Reshaping an antibody Fv against a cupin domain

The target is a cupin domain-containing protein from a Chloroflexota bacterium, possibly one domain of it: MSAETFMRVTNRADKPLADLVPGVRRAIFFDAAEGSAQLSFGAVEIDPGREIPVHRHRIGDRYVEEGFFVVDGEGEVRVGEQSSPIRAGSFCVMSPADGFHSIRNTGSKALKFVMCFAGTGVQMERKT

The starting Fv is: VH: DVQLQESGPSLVKPSQTLSLTCSVTGDIDPDDYYSWIRKFPGNRLEYMGFVLDKDNPYYNPSLKSRISITRDTSKNQYYLDLNSVTTEDTATYYCANDNFDYWGQGTLVTVSA VL: DIVLTQSPATLSVTPGNSVSLSCRASQSVSNDLHWYQQKSHESPRLLIKYATTLMSGIPSRFSGSGSGTDFTLSINSVETEDFGMYFCQQTYALPYTFGGGTKLEIK

Co-folded model of the target and the binder:
């Protein structure tokens, strides 16, 4: 299968964020359904004191790393037993790809970030 | 692996509160949460909600004023209360884990005068 | 709420033939679309997770495809044990929702 050359611009306001879990909303802007072959992009907002529960990402039988950039707010990212604060302007990659991670809002306003994966059809795998 | 089992009354009168328990055994992770789902006569499934911890429930807006979901972490039990029931609440009630790969056997609750 | 529309409502098939079941979402659910089988007097059984991932213990004659709004469950060479109800479910957004189901029955 070959893909034609294209460019697509989608503004954040063009897709409403939807509830992932209480206090966490997200939208996927580019994935296979939008014609992306190698990337997926999304946006996430987390309310104060809320978090994305422990999870990791896979495509089929392989794990993929997540990268994100914090647009606004402050929080904490945890990978396994290690953690780091994040704030507006922070770039983060969570490695190794098969490591479980979580992201928590430690501030008083919404934690907003853009996330990206190298691949399409990314699945969230919750720790159980 | 986990095992889930629903329990509670099979018959409830209109205007009363329907109360069910989901008991969870096996490899339980404290960070897991469990959902309530019901299946109406005619095969329509409705997601009802879950609770992450005692202060963080999610309820389907269609049920918001009538539903309460709570948990007892020491017993690994999850409780569904649905108040002011009508015959329209007659359904088989299930609990399931957060990945929906484990379901209880379901319990039929009939609401009848 | 995201509405999932399954078609057809009933699908009659002779064992040995192949079928495809459709699930269409009212808005994109990315790949957060899952397929269940439910036989009479049983709990739903998860077949396919995330549109395409076959669950352990599910026969390889089952497969899933699609992303965004259009999803398909395919069953190659239907066996008598496959008759029953099939539901799709989205977990992209709360409240999670289910399709109305497709009844697979013997022709």
């Amino acid at each position: 299968m070959s893909a034609e050359t294209f460019m697509r611009v989608t503004n954040r306001a063009d897709k409403p964020l939807a509830d992932l879990v209480p206090g966490v909303r997200r939208a996927i802007f580019f994935d296979a359904a939008e014609g992306s072959a190698q990337l997926s992009f999304g946006a996430v907002e987390i309310d104060p004191g809320r978090e994305i529960p422990v999870h990791r990402h896979r495509i089929g039988d392989r794990y993929v790393e997540e990268g994100f950039f914090v647009v606004d707010g402050e929080g904490e990212v945890r990978v396994g037993e290690q953690s780091s604060p994040i704030r507006a302007g922070s770039f983060c990659v969570m490695s190794p790809a098969d490591g479980f991670h979580s992201i928590r809002n430690t501030g008083s306003k919404a934690l907003k970030f853009v996330m990206c994966f190298a691949g399409t059809g990314v699945q969230m795998e919750r720790k159980t | 692996d986990v095992q889930l089992q629903e329990s509670g009354p099979s018959l409830v009168k209109p205007s009363q509160t329907l109360s069910l328990t989901c008991s969870v055994t096996g490899d339980i992770d404290p960070d897991d949460y469990y959902s309530w789902i019901r299946k109406f006569p005619g095969n329509r499934l409705e997601y009802m909600g879950f609770v992450l911890d005692k202060d963080n429930p999610y309820y389907n807006p269609s049920l918001k004023s009538r539903i309460s979901i709570t948990r007892d972490t020491s017993k690994n039990q999850y409780y569904l209360d649905l108040n002011s029931v009508t015959t329209e609440d007659t359904a088989t009630y299930y609990c399931a884990n957060d990945n929906f790969d484990y379901w209880g056997q379901g319990t039929l609750v009939t609401v009848s005068a | 709420d995201i509405v999932l529309t399954q078609s057809p409502a009933t699908l009659s098939v002779t064992p040995g033939n192949s079928v495809s079941l459709s699930c269409r979402a009212s808005q994109s659910v990315s790949n957060d679309l899952h397929w269940y089988q439910q036989k009479s007097h049983e709990s739903p059984r998860l077949l396919i997770k995330y549109a395409t991932t076959l669950m352990s213990g599910i026969p390889s004659r089952f497969s899933g495809s699609g992303s965004g709004t259009d999803f398909t469950l395919s069953i190659n060479s239907v066996e008598t044990e496959d008759f029953g109800m099939y539901f799709c479910q989205q977990t992209y957004a709360l409240p999670y929702t289910f399709g109305g189901g497709t009844k697979l029955e013997i022709k």

Numbering runs sequentially along each chain. Binder residues carry HC (heavy chain) or LC (light chain), and unprefixed residues belong to the target. All structures and changes in binding described here are predictions rather than measurements.

The site spans several strands and neighboring loops. The light chain meets A18–V21, R26, I28, D31 and the G121–M124 stretch, while the heavy chain reaches P22, R50 and R126. Each design is built on and compared with the template, meaning the best design so far.

Design 1 is LC N31→S in CDR-L1, where the asparagine rests on G121 and hydrogen-bonds to its backbone. The modelled interface improves, and this becomes the template. Serine still sits against G121 without that bond, suggesting that a compact fit matters more here.

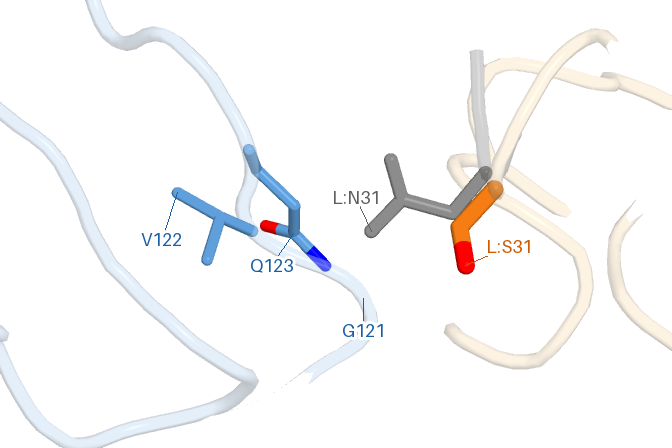
LC N31→S beside G121, V122 and Q123, with the old side chain gray, the new one orange and target residues blue. These views use one predicted model apiece and draw its polar contacts as dashes; the text counts only contacts that most of the models share.

Design 2 is LC S30→Q + LC L94→N. The CDR-L1 serine grazes I28 and D31, while the CDR-L3 leucine contacts V21 and pairs backbones with D19. Predicted binding is about unchanged, so the template stays. Glutamine lies against I28 and bonds to the F30 and G121 backbones, and asparagine keeps the D19 pairing while bonding to the L20 backbone. However, LC D32 loses its salt bridge to R26, which may cancel the gains.

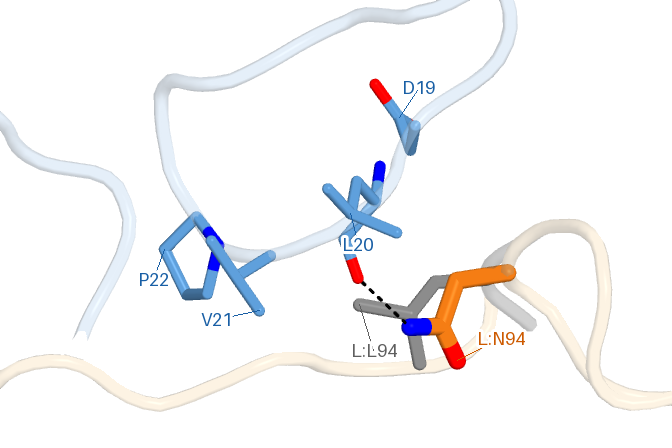
LC L94→N with D19, L20, V21 and P22.

Design 3 combines HC D29→W + HC Y33→E + LC L94→M. In CDR-H1, the aspartate contacts T128, and the tyrosine leans on and hydrogen-bonds to R126. The leucine meets D19 and V21. The combination is predicted to destabilize the complex severely and is dropped. No reliable binding geometry emerges. Losing the ring beside R126 may contribute, but the swaps cannot be separated.

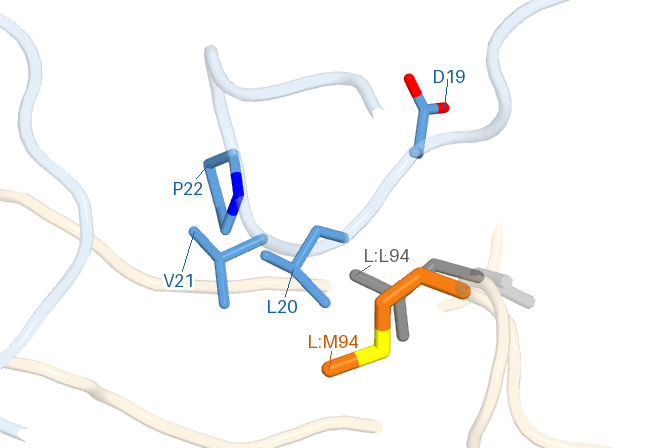
LC L94→M alongside target residues D19–P22.

Design 4 is HC L52→I + LC Y92→M + LC A93→L. The leucine lightly touches R126, as the alanine does A18 and D19. The CDR-L3 tyrosine lies across A18, R26 and I28, hydrogen-bonding to R26 and I28. The result is computed to be strongly unfavorable and is not kept. The Fv has no dependable placement, perhaps because methionine cannot replace the broad ring or the new leucine crowds its surroundings.

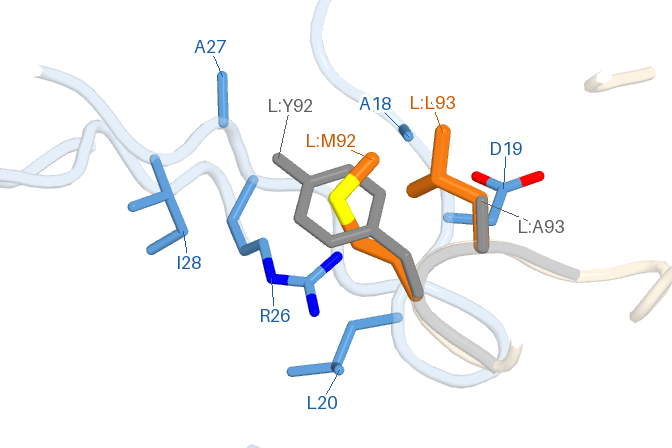
LC Y92→M + LC A93→L laid onto the template's pose, near A18, D19, R26 and I28.

Design 5, HC Y33→F, removes the hydroxyl from the tyrosine bonded to R126. The swap is computed to be roughly neutral, and the template stands. The ring still rests on R126, and HC D98 gains a salt bridge to that arginine, plausibly compensating for the lost hydrogen bond.

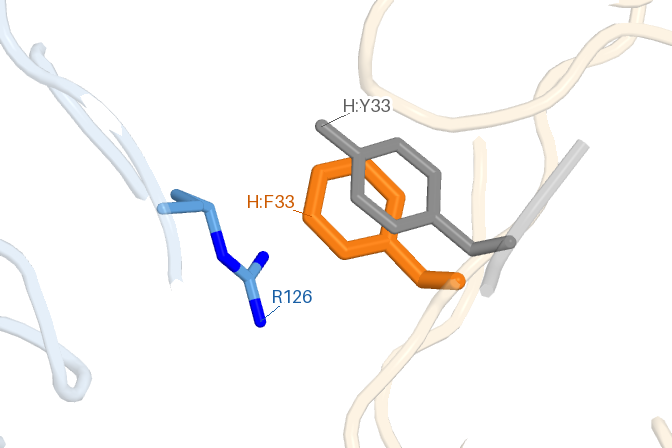
HC Y33→F next to R126.

Design 6 is LC S28→D + LC Y50→L + LC Y92→F. The serine skims D31. LC Y50, in CDR-L2, contacts Q123 and bonds to the M124 backbone, while LC Y92 covers A18, R26 and I28. The modelled interface deteriorates sharply, and the design is discarded. Its contacts are uncertain, but losing the tyrosine hydrogen bonds or placing an acid near D31 could be responsible.

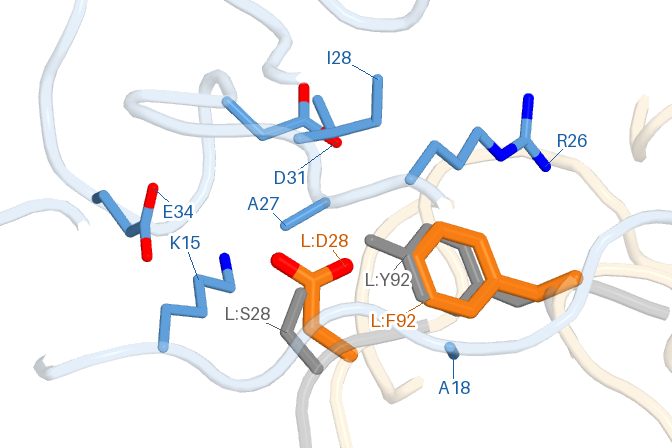
LC Y92→F + LC S28→D with A18, R26, I28 and D31.

Design 7 puts LC S30→R at the serine that grazes I28 and D31. This alone is predicted to destabilize the complex greatly, so serine stays. No trustworthy pose is available to explain it. Since glutamine is tolerated in design 2, arginine's extra length or charge may fit poorly, despite the nearby acid.

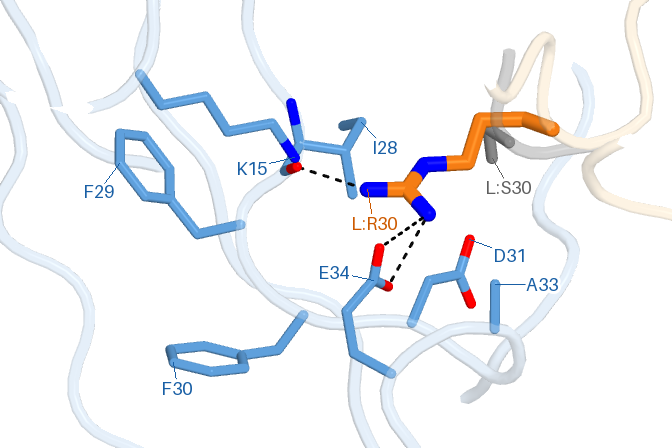
LC S30→R among K15, I28, F30, D31 and E34.

Design 8 is HC L52→G, removing a CDR-H2 side chain in marginal contact with R126. The swap is computed to be favorable and joins the template. Glycine makes no lasting contact, but HC K54 gains a salt bridge to E51, while HC Y33 loses its bond to R126. Extra room or flexibility may let the loop settle toward E51.

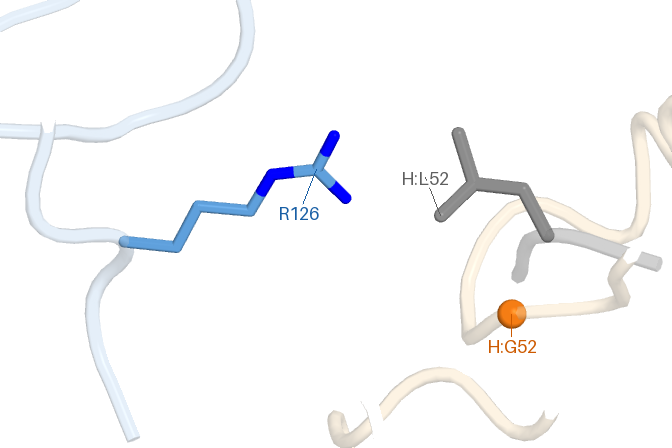
HC L52→G shown with R126.

Design 9 pairs LC Q27→F + LC Y50→L. The glutamine only brushes P16, whereas the tyrosine engages Q123 and M124. A large destabilization is predicted, and neither swap is kept. The pose is unresolved. LC Y50→L also appears in design 6, making it a suspect, although it is never tested alone.

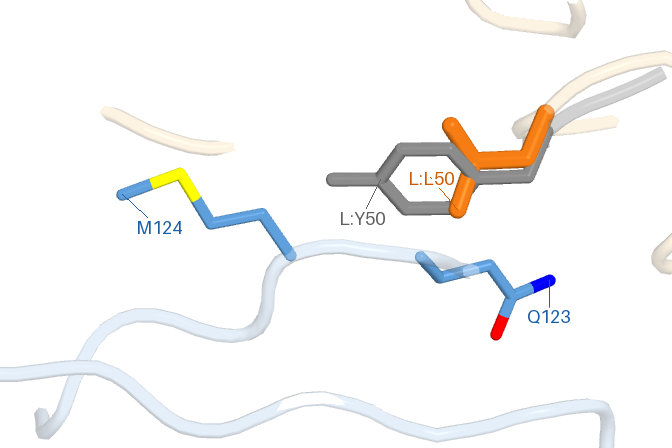
LC Y50→L beside Q123 and M124.

Design 10 is LC D32→I + LC T53→L + LC A93→Y. The aspartate forms the R26 salt bridge, the threonine skims G60 and Q123, and the alanine skims A18 and D19. The set is computed to be highly unfavorable, leaving the template unchanged. With no credible placement to inspect, the lost charge pair and crowding by tyrosine both remain possible causes.

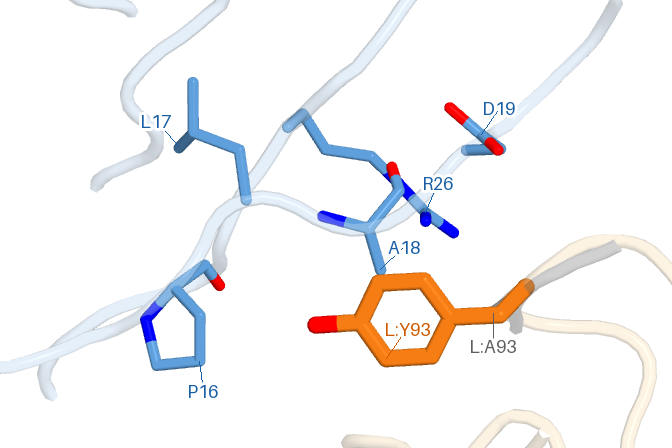
LC A93→Y laid onto the template's pose, with P16–D19 and R26.

Design 11 is LC L94→I, at the leucine that contacts V21 and pairs with the D19 backbone. The modelled interface deteriorates, so leucine remains. Isoleucine keeps the pairing and touches D19, V21 and P22, but LC S31 loses its G121 contact and LC Y92 its bond to I28. Branching closer to the backbone may shift the light chain at these neighbors' expense.

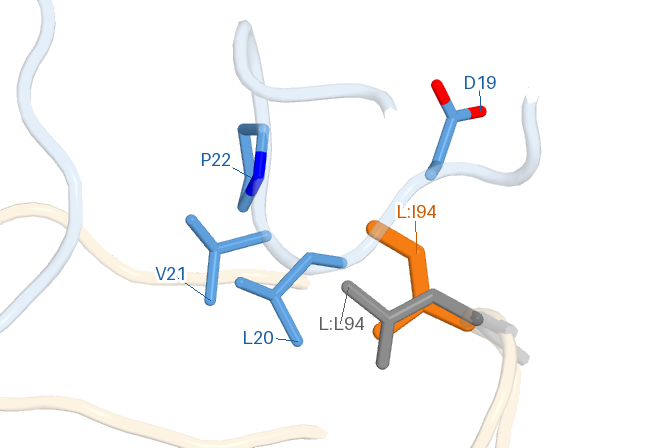
LC L94→I with D19, L20, V21 and P22.

Design 12 is HC Y33→F + HC P57→I. The tyrosine now only grazes P53 and R126, and the CDR-H2 proline has no persistent contact. The pair is predicted to stabilize the complex and becomes the template. Phenylalanine settles against P53 and R126, isoleucine brushes P22, and HC D32 gains contact with T128. Unlike in design 5, the hydroxyl has no target bond to lose, which may matter, though the gain could also come from replacing proline.

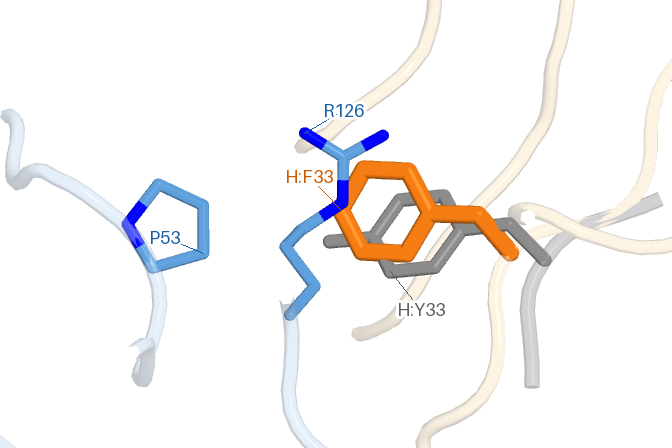
HC Y33→F with P53 and R126.

Design 13 is HC I28→S + HC Y58→F + HC N99→Y, one swap in each heavy-chain CDR. The tyrosine rests on P22, the asparagine skims T128, and the isoleucine has no stable target contact. The modelled interface improves, and all three are carried forward. None of the new side chains touches the target consistently, although framework residue LC S67 gains a bond to the A33 backbone. The local contacts do not explain the gain.

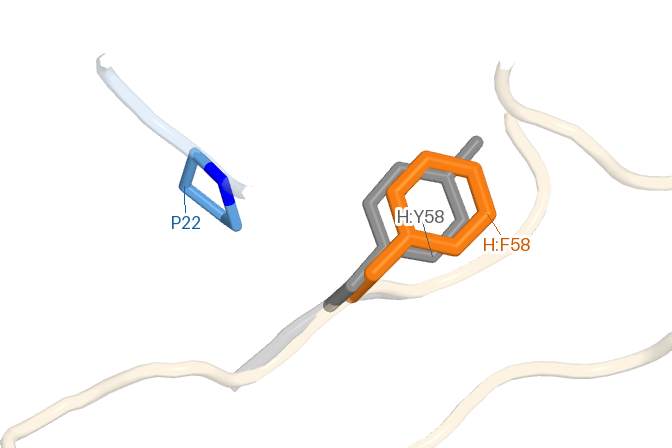
HC Y58→F shown with P22.

Design 14 is LC Y50→H + LC Y92→F + LC Y96→V. The first two tyrosines bond to the M124 and I28 backbones respectively, and the third just reaches R126. The combination is computed to be unfavorable and is set aside. Histidine and phenylalanine preserve the packing but lose those bonds, and valine has no steady contact. The missing bonds are a likely cost, though no swap is isolated.

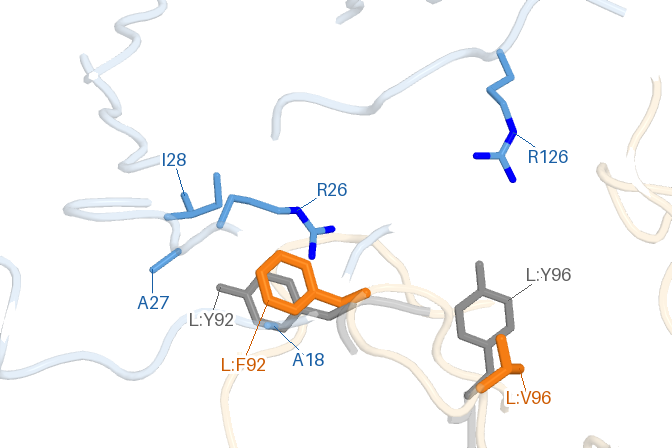
LC Y92→F + LC Y96→V with A18, R26, I28 and R126.

The best overall is design 13, predicted to bind far better than the start. It carries LC N31→S + HC I28→S + HC Y33→F + HC L52→G + HC P57→I + HC Y58→F + HC N99→Y.

Its sequence is: VH: DVQLQESGPSLVKPSQTLSLTCSVTGDSDPDDFYSWIRKFPGNRLEYMGFVGDKDNIFYNPSLKSRISITRDTSKNQYYLDLNSVTTEDTATYYCANDYFDYWGQGTLVTVSA VL: DIVLTQSPATLSVTPGNSVSLSCRASQSVSSDLHWYQQKSHESPRLLIKYATTLMSGIPSRFSGSGSGTDFTLSINSVETEDFGMYFCQQTYALPYTFGGGTKLEIK

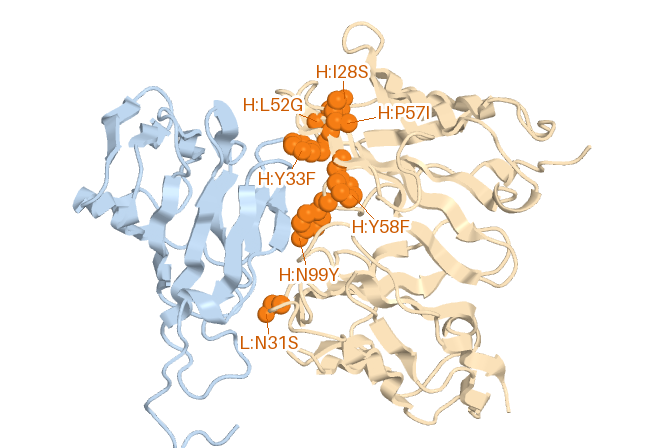
The whole final complex, with the target pale blue, the binder pale orange and changed side chains as orange spheres.

On the light chain, the predictions favor tyrosines at LC 50 and LC 92, which combine ring packing with bonds to the target backbone, and aspartate at LC 32 facing R26. That evidence comes from contacts and combined swaps. Single swaps support serine at LC 31 and leucine over isoleucine at LC 94.

On the heavy chain, they favor an aromatic ring at HC 33 against P53 and R126, with no hydroxyl required, and glycine at HC 52. The best model also rests HC F50 on V21 and P22, and pairs HC K54 with E51 and HC D98 with R126. The predictions argue against arginine at LC 30 and, less directly, against bulk at LC 93 or gaining local contacts at the cost of the light chain's existing bonds to R26, I28 and M124.